The nanobody covered a patch of helices and neighboring loops on a bacterial HEPN domain-containing protein, a surface where charged side chains lay among aromatic and aliphatic ones. All structures and binding outcomes described here were calculated, and none was measured in an experiment.

Target sequence: MYLEDLCFDAQQAAEKALKALCIERGIEFPYVHDLARLITLLQDEGQPVPDEVTEAGRLTRYAVFTRYPGLDDPVTEEDHNRAVSIAERVVEWVEDRLDAGGGTPDS

Starting nanobody: QVQLQESGGGLVQAGGSLRLSCAASGSDISNNIVGWYRQAPGKQREFVAISSVNFPDYAGSVKGRFTISRDNAKNTVYLQMNSLEPEDTAVYYCNVMRGDPLYWGQGTQVTVSA

Residues are numbered sequentially along each chain, rather than by an antibody scheme. At the start, the nanobody's CDR1 touched target Asp34, Thr60 and Val64, and CDR2 lay against the helical stretch from Gly57 to Val64. CDR3 reached the target loops bearing Tyr31, His33 and Tyr68, while framework residues packed around target Leu71. Each variant was made from, and compared with, the best design so far, called the baseline.

## Variant 1: I33V

The CDR1 edit I33V was predicted to strengthen binding and became the baseline. Valine, one carbon shorter than isoleucine, kept the packing on target Asp34 and Thr60 but gave up Val64, and the pose shifted. In the framework, Gln44 met target Gly70 and Arg45 formed a backbone hydrogen bond with target Asp72, although Glu46 also approached that like charge. Contacts with target Phe65 and Val64 and a hydrogen bond to Tyr31 were lost elsewhere. The benefit may have come from this reseating of the nanobody.

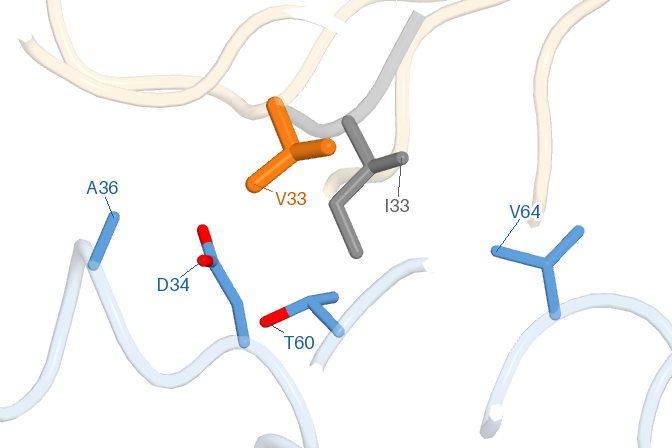
I33V near target Asp34, Thr60 and Val64, with the old side chain in gray, the new one in orange and target residues in blue. The close-ups each come from a single predicted structure, whose polar contacts are dashed; only those that persist from model to model count as bonds in the text.

## Variant 2: S52A+D57N

S52A+D57N, both in CDR2, scored far below the baseline and was discarded. Ser52 had rested on target Gly57, and Asp57 had formed salt bridges with target Arg61 and Arg82, despite the nearby target Asp79. The variant had no reliable pose. Losing a negative charge beside arginines was a plausible cause, but the serine hydroxyl disappeared at the same time.

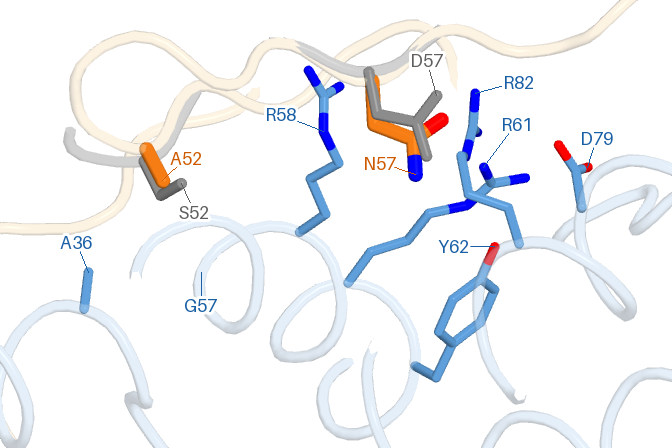
S52A+D57N overlaid on the baseline pose, near target Gly57, Arg61 and Arg82.

## Variant 3: F55A+P56E

The calculation favored F55A+P56E, and both CDR2 edits were carried forward. The Phe55 ring had lain across target Thr54, Glu55 and Arg58, whereas the small Ala55 settled on target Gly57. Glu56 only grazed target Arg58, losing the backbone hydrogen bond made by Pro56, but the nanobody's Tyr58 gained one to target Arg61. Less bulk and a freer backbone may have let the loop fit the helix better, though the two effects could not be separated.

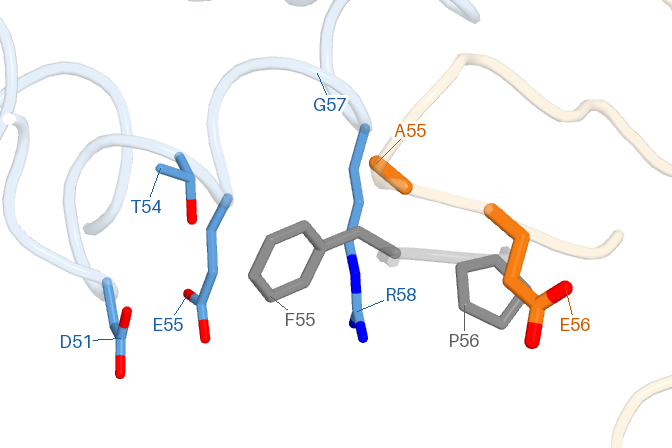
F55A+P56E beside target Thr54, Glu55, Gly57 and Arg58.

## Variant 4: L102R

L102R in CDR3 brought a large predicted loss and was not kept. Leu102 had packed against target Tyr68, and with arginine the complex could not be placed with confidence. A compact nonpolar side chain probably suited this aromatic neighbor better than a long, charged one.

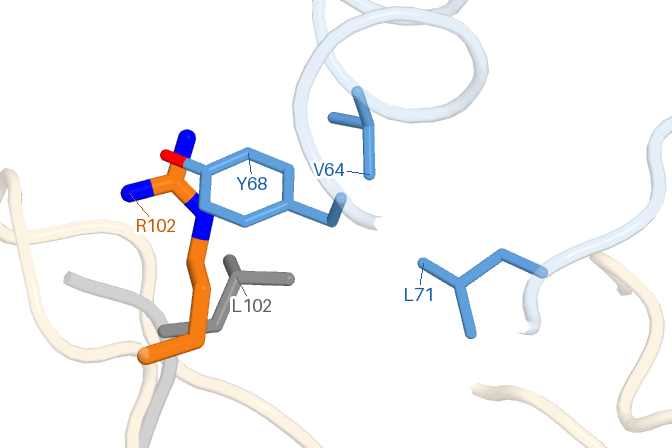
L102R overlaid on the baseline pose, near target Val64, Tyr68 and Leu71.

## Variant 5: S52T

S52T scored above the baseline and replaced it. In this pose, Ser52 of CDR2 had only brushed target Asp34, Ala36 and Gly57. Threonine, which keeps the hydroxyl and adds a methyl group, packed on Ala36, as did the nanobody's nearby Asn54. The extra carbon apparently filled a small gap.

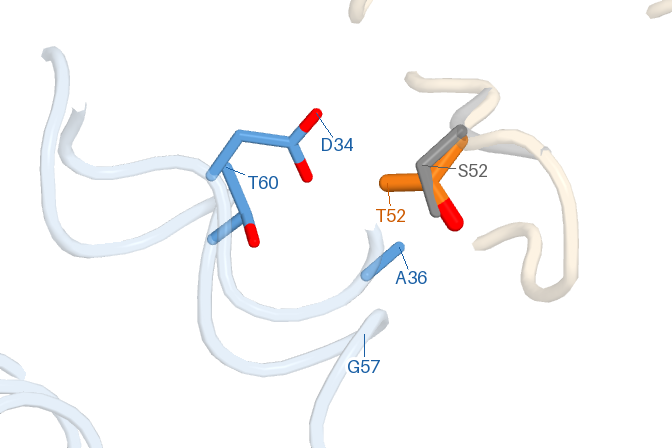
S52T among target Asp34, Ala36, Gly57 and Thr60.

## Variant 6: D57Y+M97T

D57Y+M97T was strongly disfavored by the calculation, so the baseline stood. Asp57 in CDR2 had packed on target Arg61 and formed a salt bridge with it, while Met97 in CDR3 lightly touched target His33 and Val64. No dependable pose emerged. Replacing the carboxylate with a bulky neutral ring seemed the likelier cause, although the shorter side chain at 97 could have contributed.

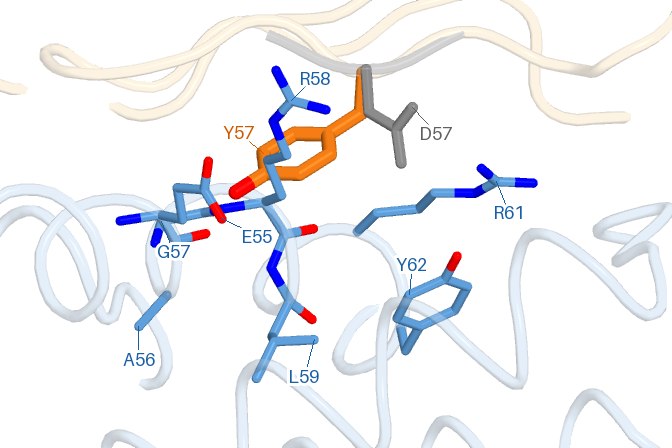
D57Y overlaid on the baseline pose, near target Arg58, Arg61 and Tyr62.

## Variant 7: G99D

G99D in CDR3 left predicted binding essentially unchanged and was not adopted. Gly99 had been at the fringe of target Tyr31 and Tyr68, and aspartate made similarly faint contact with Tyr31, Val32 and Arg67. The nanobody's Asp100 stopped packing on Tyr31 at no evident cost.

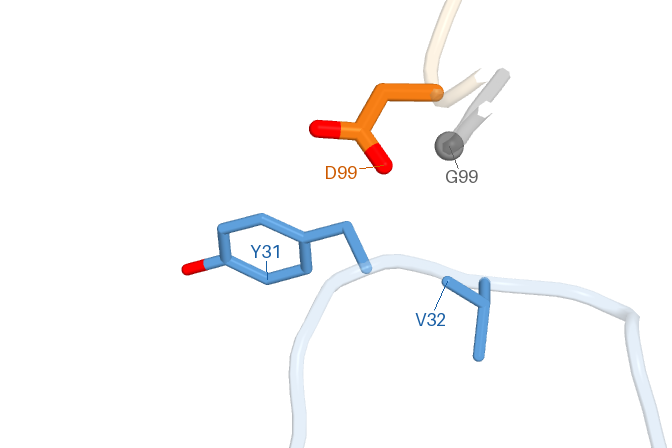
G99D beside target Tyr31 and Val32.

## Variant 8: G99T

G99T scored level with the baseline, which kept its glycine. Threonine merely skimmed target Tyr31 and Val32. Since neither a charged nor a branched polar side chain made a difference, this CDR3 position probably lay too far toward the rim to matter much.

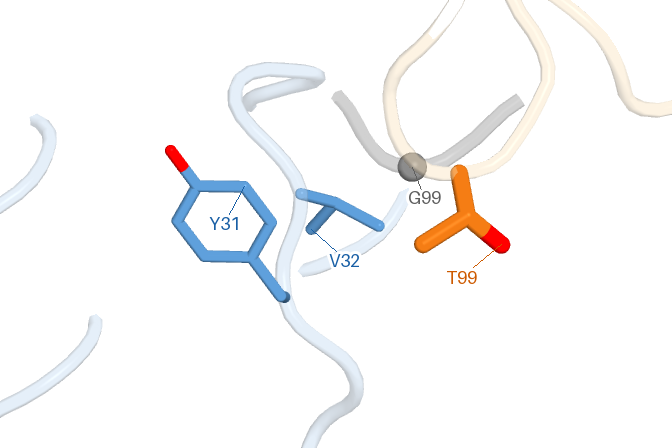
G99T beside target Tyr31 and Val32.

## Variant 9: T52N+N54V

A predicted gain followed from T52N+N54V, and this CDR2 pair entered the baseline. Both old residues had packed only on target Ala36. Asn52 kept that contact, packed on target Asp34, and hydrogen-bonded to both Asp34 and the backbone of target Gly57. Val54 extended its packing from Ala36 to target Ile39. An amide now faced polar partners and a hydrophobic side chain faced nonpolar ones, so either edit or both could have helped.

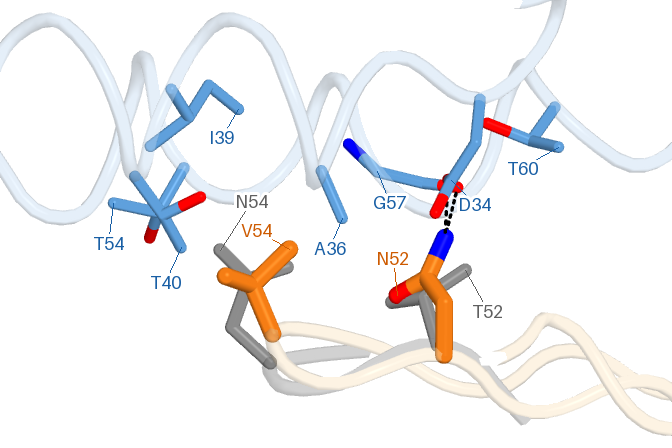
T52N+N54V with target Asp34, Ala36, Ile39 and Gly57.

## Variant 10: D57N

On its own, D57N was predicted to weaken binding sharply, and it was dropped. Asp57 in CDR2 by now packed against target Arg58 and Arg61 and formed salt bridges with both. Asparagine has nearly the same shape but no charge, and it yielded no reliable pose. This isolated edit pointed to the negative charge as the feature that mattered.

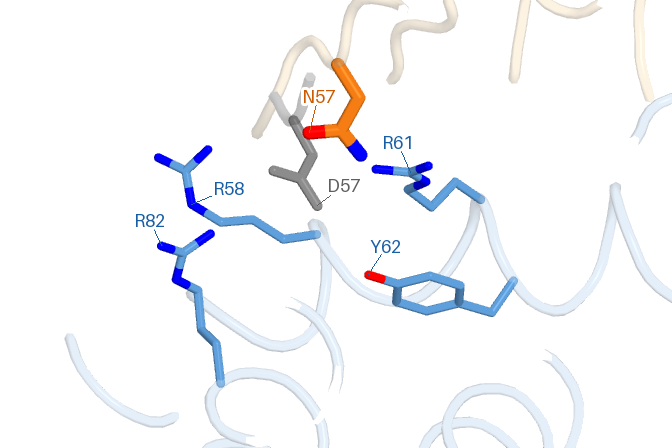
D57N near target Arg58, Arg61 and Arg82.

## Variant 11: D57R

D57R also scored far below the baseline and was set aside. It exchanged the salt-bridging aspartate for a positive side chain next to target Arg58 and Arg61, and the binding mode became uncertain. Repulsion may have added to the cost, though removing the charge had already been enough for a large predicted loss.

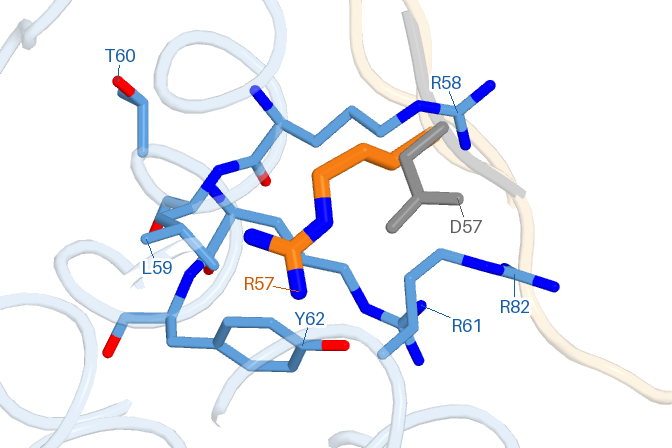
D57R overlaid on the baseline pose, near target Arg58, Arg61 and Arg82.

## Variant 12: I50L+D57S

The calculation heavily disfavored I50L+D57S, and neither CDR2 edit was retained. Ile50 had packed on target Arg61, one of the two arginines paired with Asp57. The variant gave no trustworthy pose. Serine cannot form those salt bridges, which probably sufficed to explain the result and left the effect of leucine unknown.

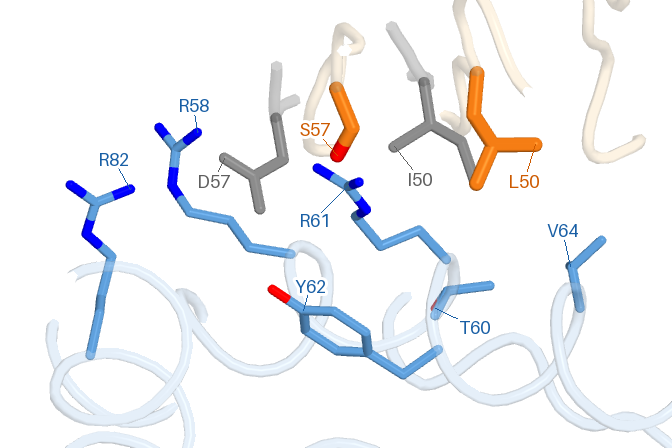
I50L+D57S near target Arg58, Arg61 and Val64.

## Variant 13: N52S+P101D

N52S+P101D produced a large predicted loss, leaving the baseline in place. The shorter Ser52 in CDR2 lost the hydrogen bonds to target Asp34 and Gly57 and barely reached them or Ala36. In CDR3, proline and aspartate at 101 both just grazed target Tyr68. A new backbone hydrogen bond from Glu56 to target Arg58 did not compensate. The contacts implicated position 52, but removing the proline might also have loosened CDR3.

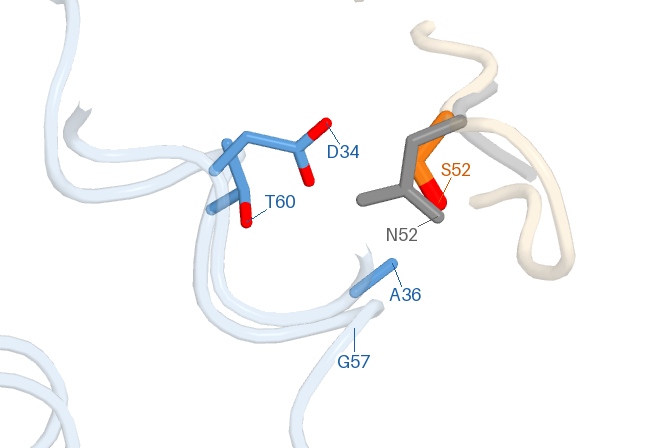
N52S among target Asp34, Ala36, Gly57 and Thr60.

## Variant 14: A55S

A55S in CDR2 was predicted to weaken binding greatly and was rejected. Ala55 had packed on target Gly57 and Arg58, whereas serine hardly touched them. The neighboring Val54 also lost its hold on target Ala36 and Ile39. A hydroxyl at this close-fitting spot seemed to disturb the loop enough to undo the adjacent hydrophobic contact.

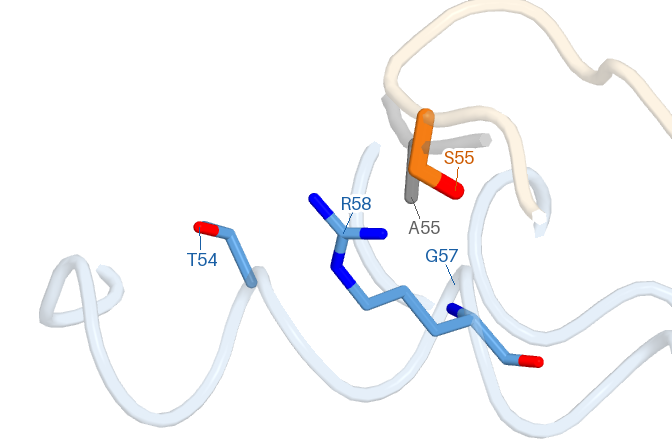
A55S beside target Thr54, Gly57 and Arg58.

## Variant 15: A55S+L102V

A55S+L102V scored well below the baseline, another large loss, and was not carried forward. This time Ser55 hydrogen-bonded to the backbone of target Arg58, while Val102 in CDR3 kept the packing on target Tyr68 and added a backbone hydrogen bond to it. Further contacts appeared with target Gly70, Arg58 and Val64. However, Val54 again left target Ala36 and Ile39, and Asn52 left Ala36. New hydrogen bonds apparently could not replace that packing. Because A55S alone had fared similarly, valine could not be judged.

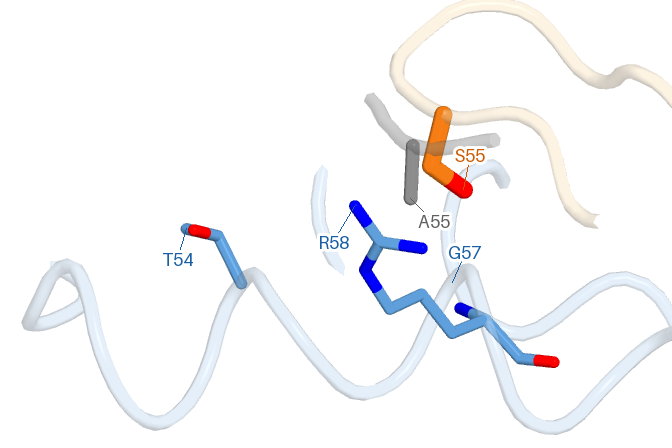
A55S, in the double variant, beside target Thr54, Gly57 and Arg58.

## Variant 16: D57T+Y58W

D57T+Y58W in CDR2 was strongly disfavored, and the baseline was retained. Asp57 had bridged target Arg58 and Arg61, and the nanobody's Tyr58 had made a backbone hydrogen bond to Arg61. No convincing pose remained. Threonine's lack of charge fitted the pattern at position 57, so the result said little about tryptophan.

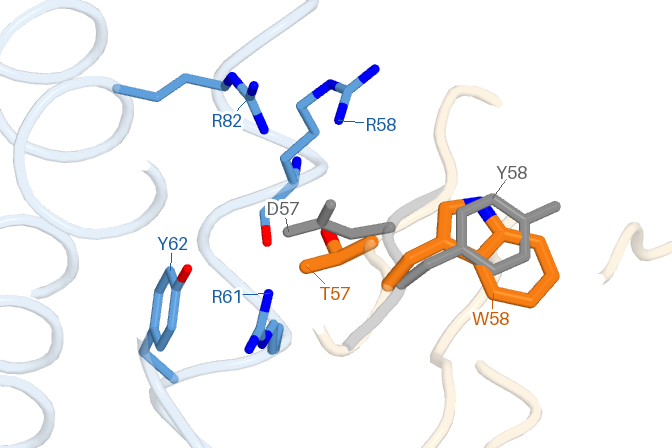
D57T+Y58W overlaid on the baseline pose, near target Arg58, Arg61 and Arg82.

## Variant 17: I50F+N52Q

A steep predicted loss came with I50F+N52Q, which was discarded. In CDR2, Ile50 had packed on target Arg61, and Asn52 had hydrogen-bonded to target Asp34 and Gly57. Both replacements were larger, and the complex could no longer be modelled reliably. The ring may have crowded Arg61, or the longer amide may have overshot its partners.

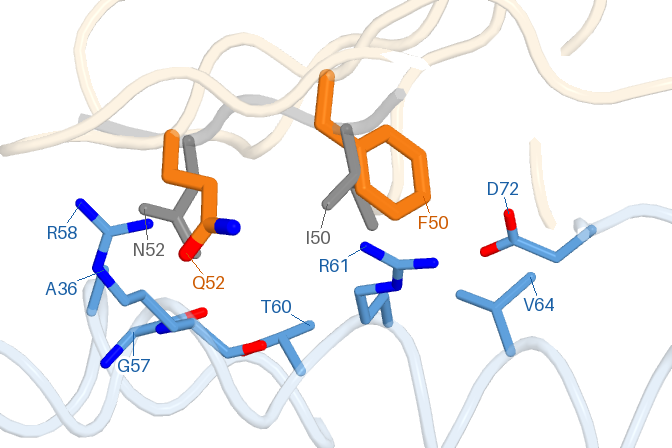
I50F+N52Q near target Ala36, Gly57, Arg61 and Val64.

## The best design and the target's preferences

The best design overall was variant 9, which carried I33V, S52N, N54V, F55A and P56E relative to the start. It scored far above the starting nanobody, and its interface was predicted with confidence.

Final nanobody: QVQLQESGGGLVQAGGSLRLSCAASGSDISNNVVGWYRQAPGKQREFVAISNVVAEDYAGSVKGRFTISRDNAKNTVYLQMNSLEPEDTAVYYCNVMRGDPLYWGQGTQVTVSA

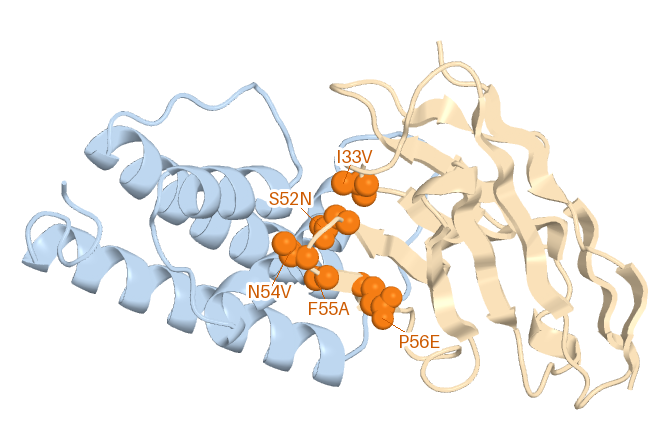
The whole final complex, with the target in pale blue, the nanobody in pale orange and side chains that differ from the start as orange spheres.

The predictions favored a closely fitted CDR2. The clearest preference was for a negative charge at nanobody position 57, where aspartate paired with target Arg58 and Arg61. Around it, the favored combination was asparagine at 52 for hydrogen bonds to target Asp34 and Gly57, valine at 54 on target Ala36 and Ile39, and small, nonpolar alanine at 55 against target Gly57 and Arg58. Isoleucine at 50 packed on target Arg61, although it was never varied alone.

Outside CDR2, the calculation preferred valine to isoleucine at 33, and leucine to arginine at 102 beside target Tyr68. Nanobody Asp100 hydrogen-bonded to target His33, and framework Tyr37, Arg45 and Trp104 packed on target Leu71, but these positions went untested. Position 99 tolerated both replacements without benefit.

The changes to avoid, according to the predictions, were a neutral or positive residue at 57, serine at 55 and arginine at 102, along with the pairs that shortened Asn52 while replacing Pro101 or enlarged positions 50 and 52 together.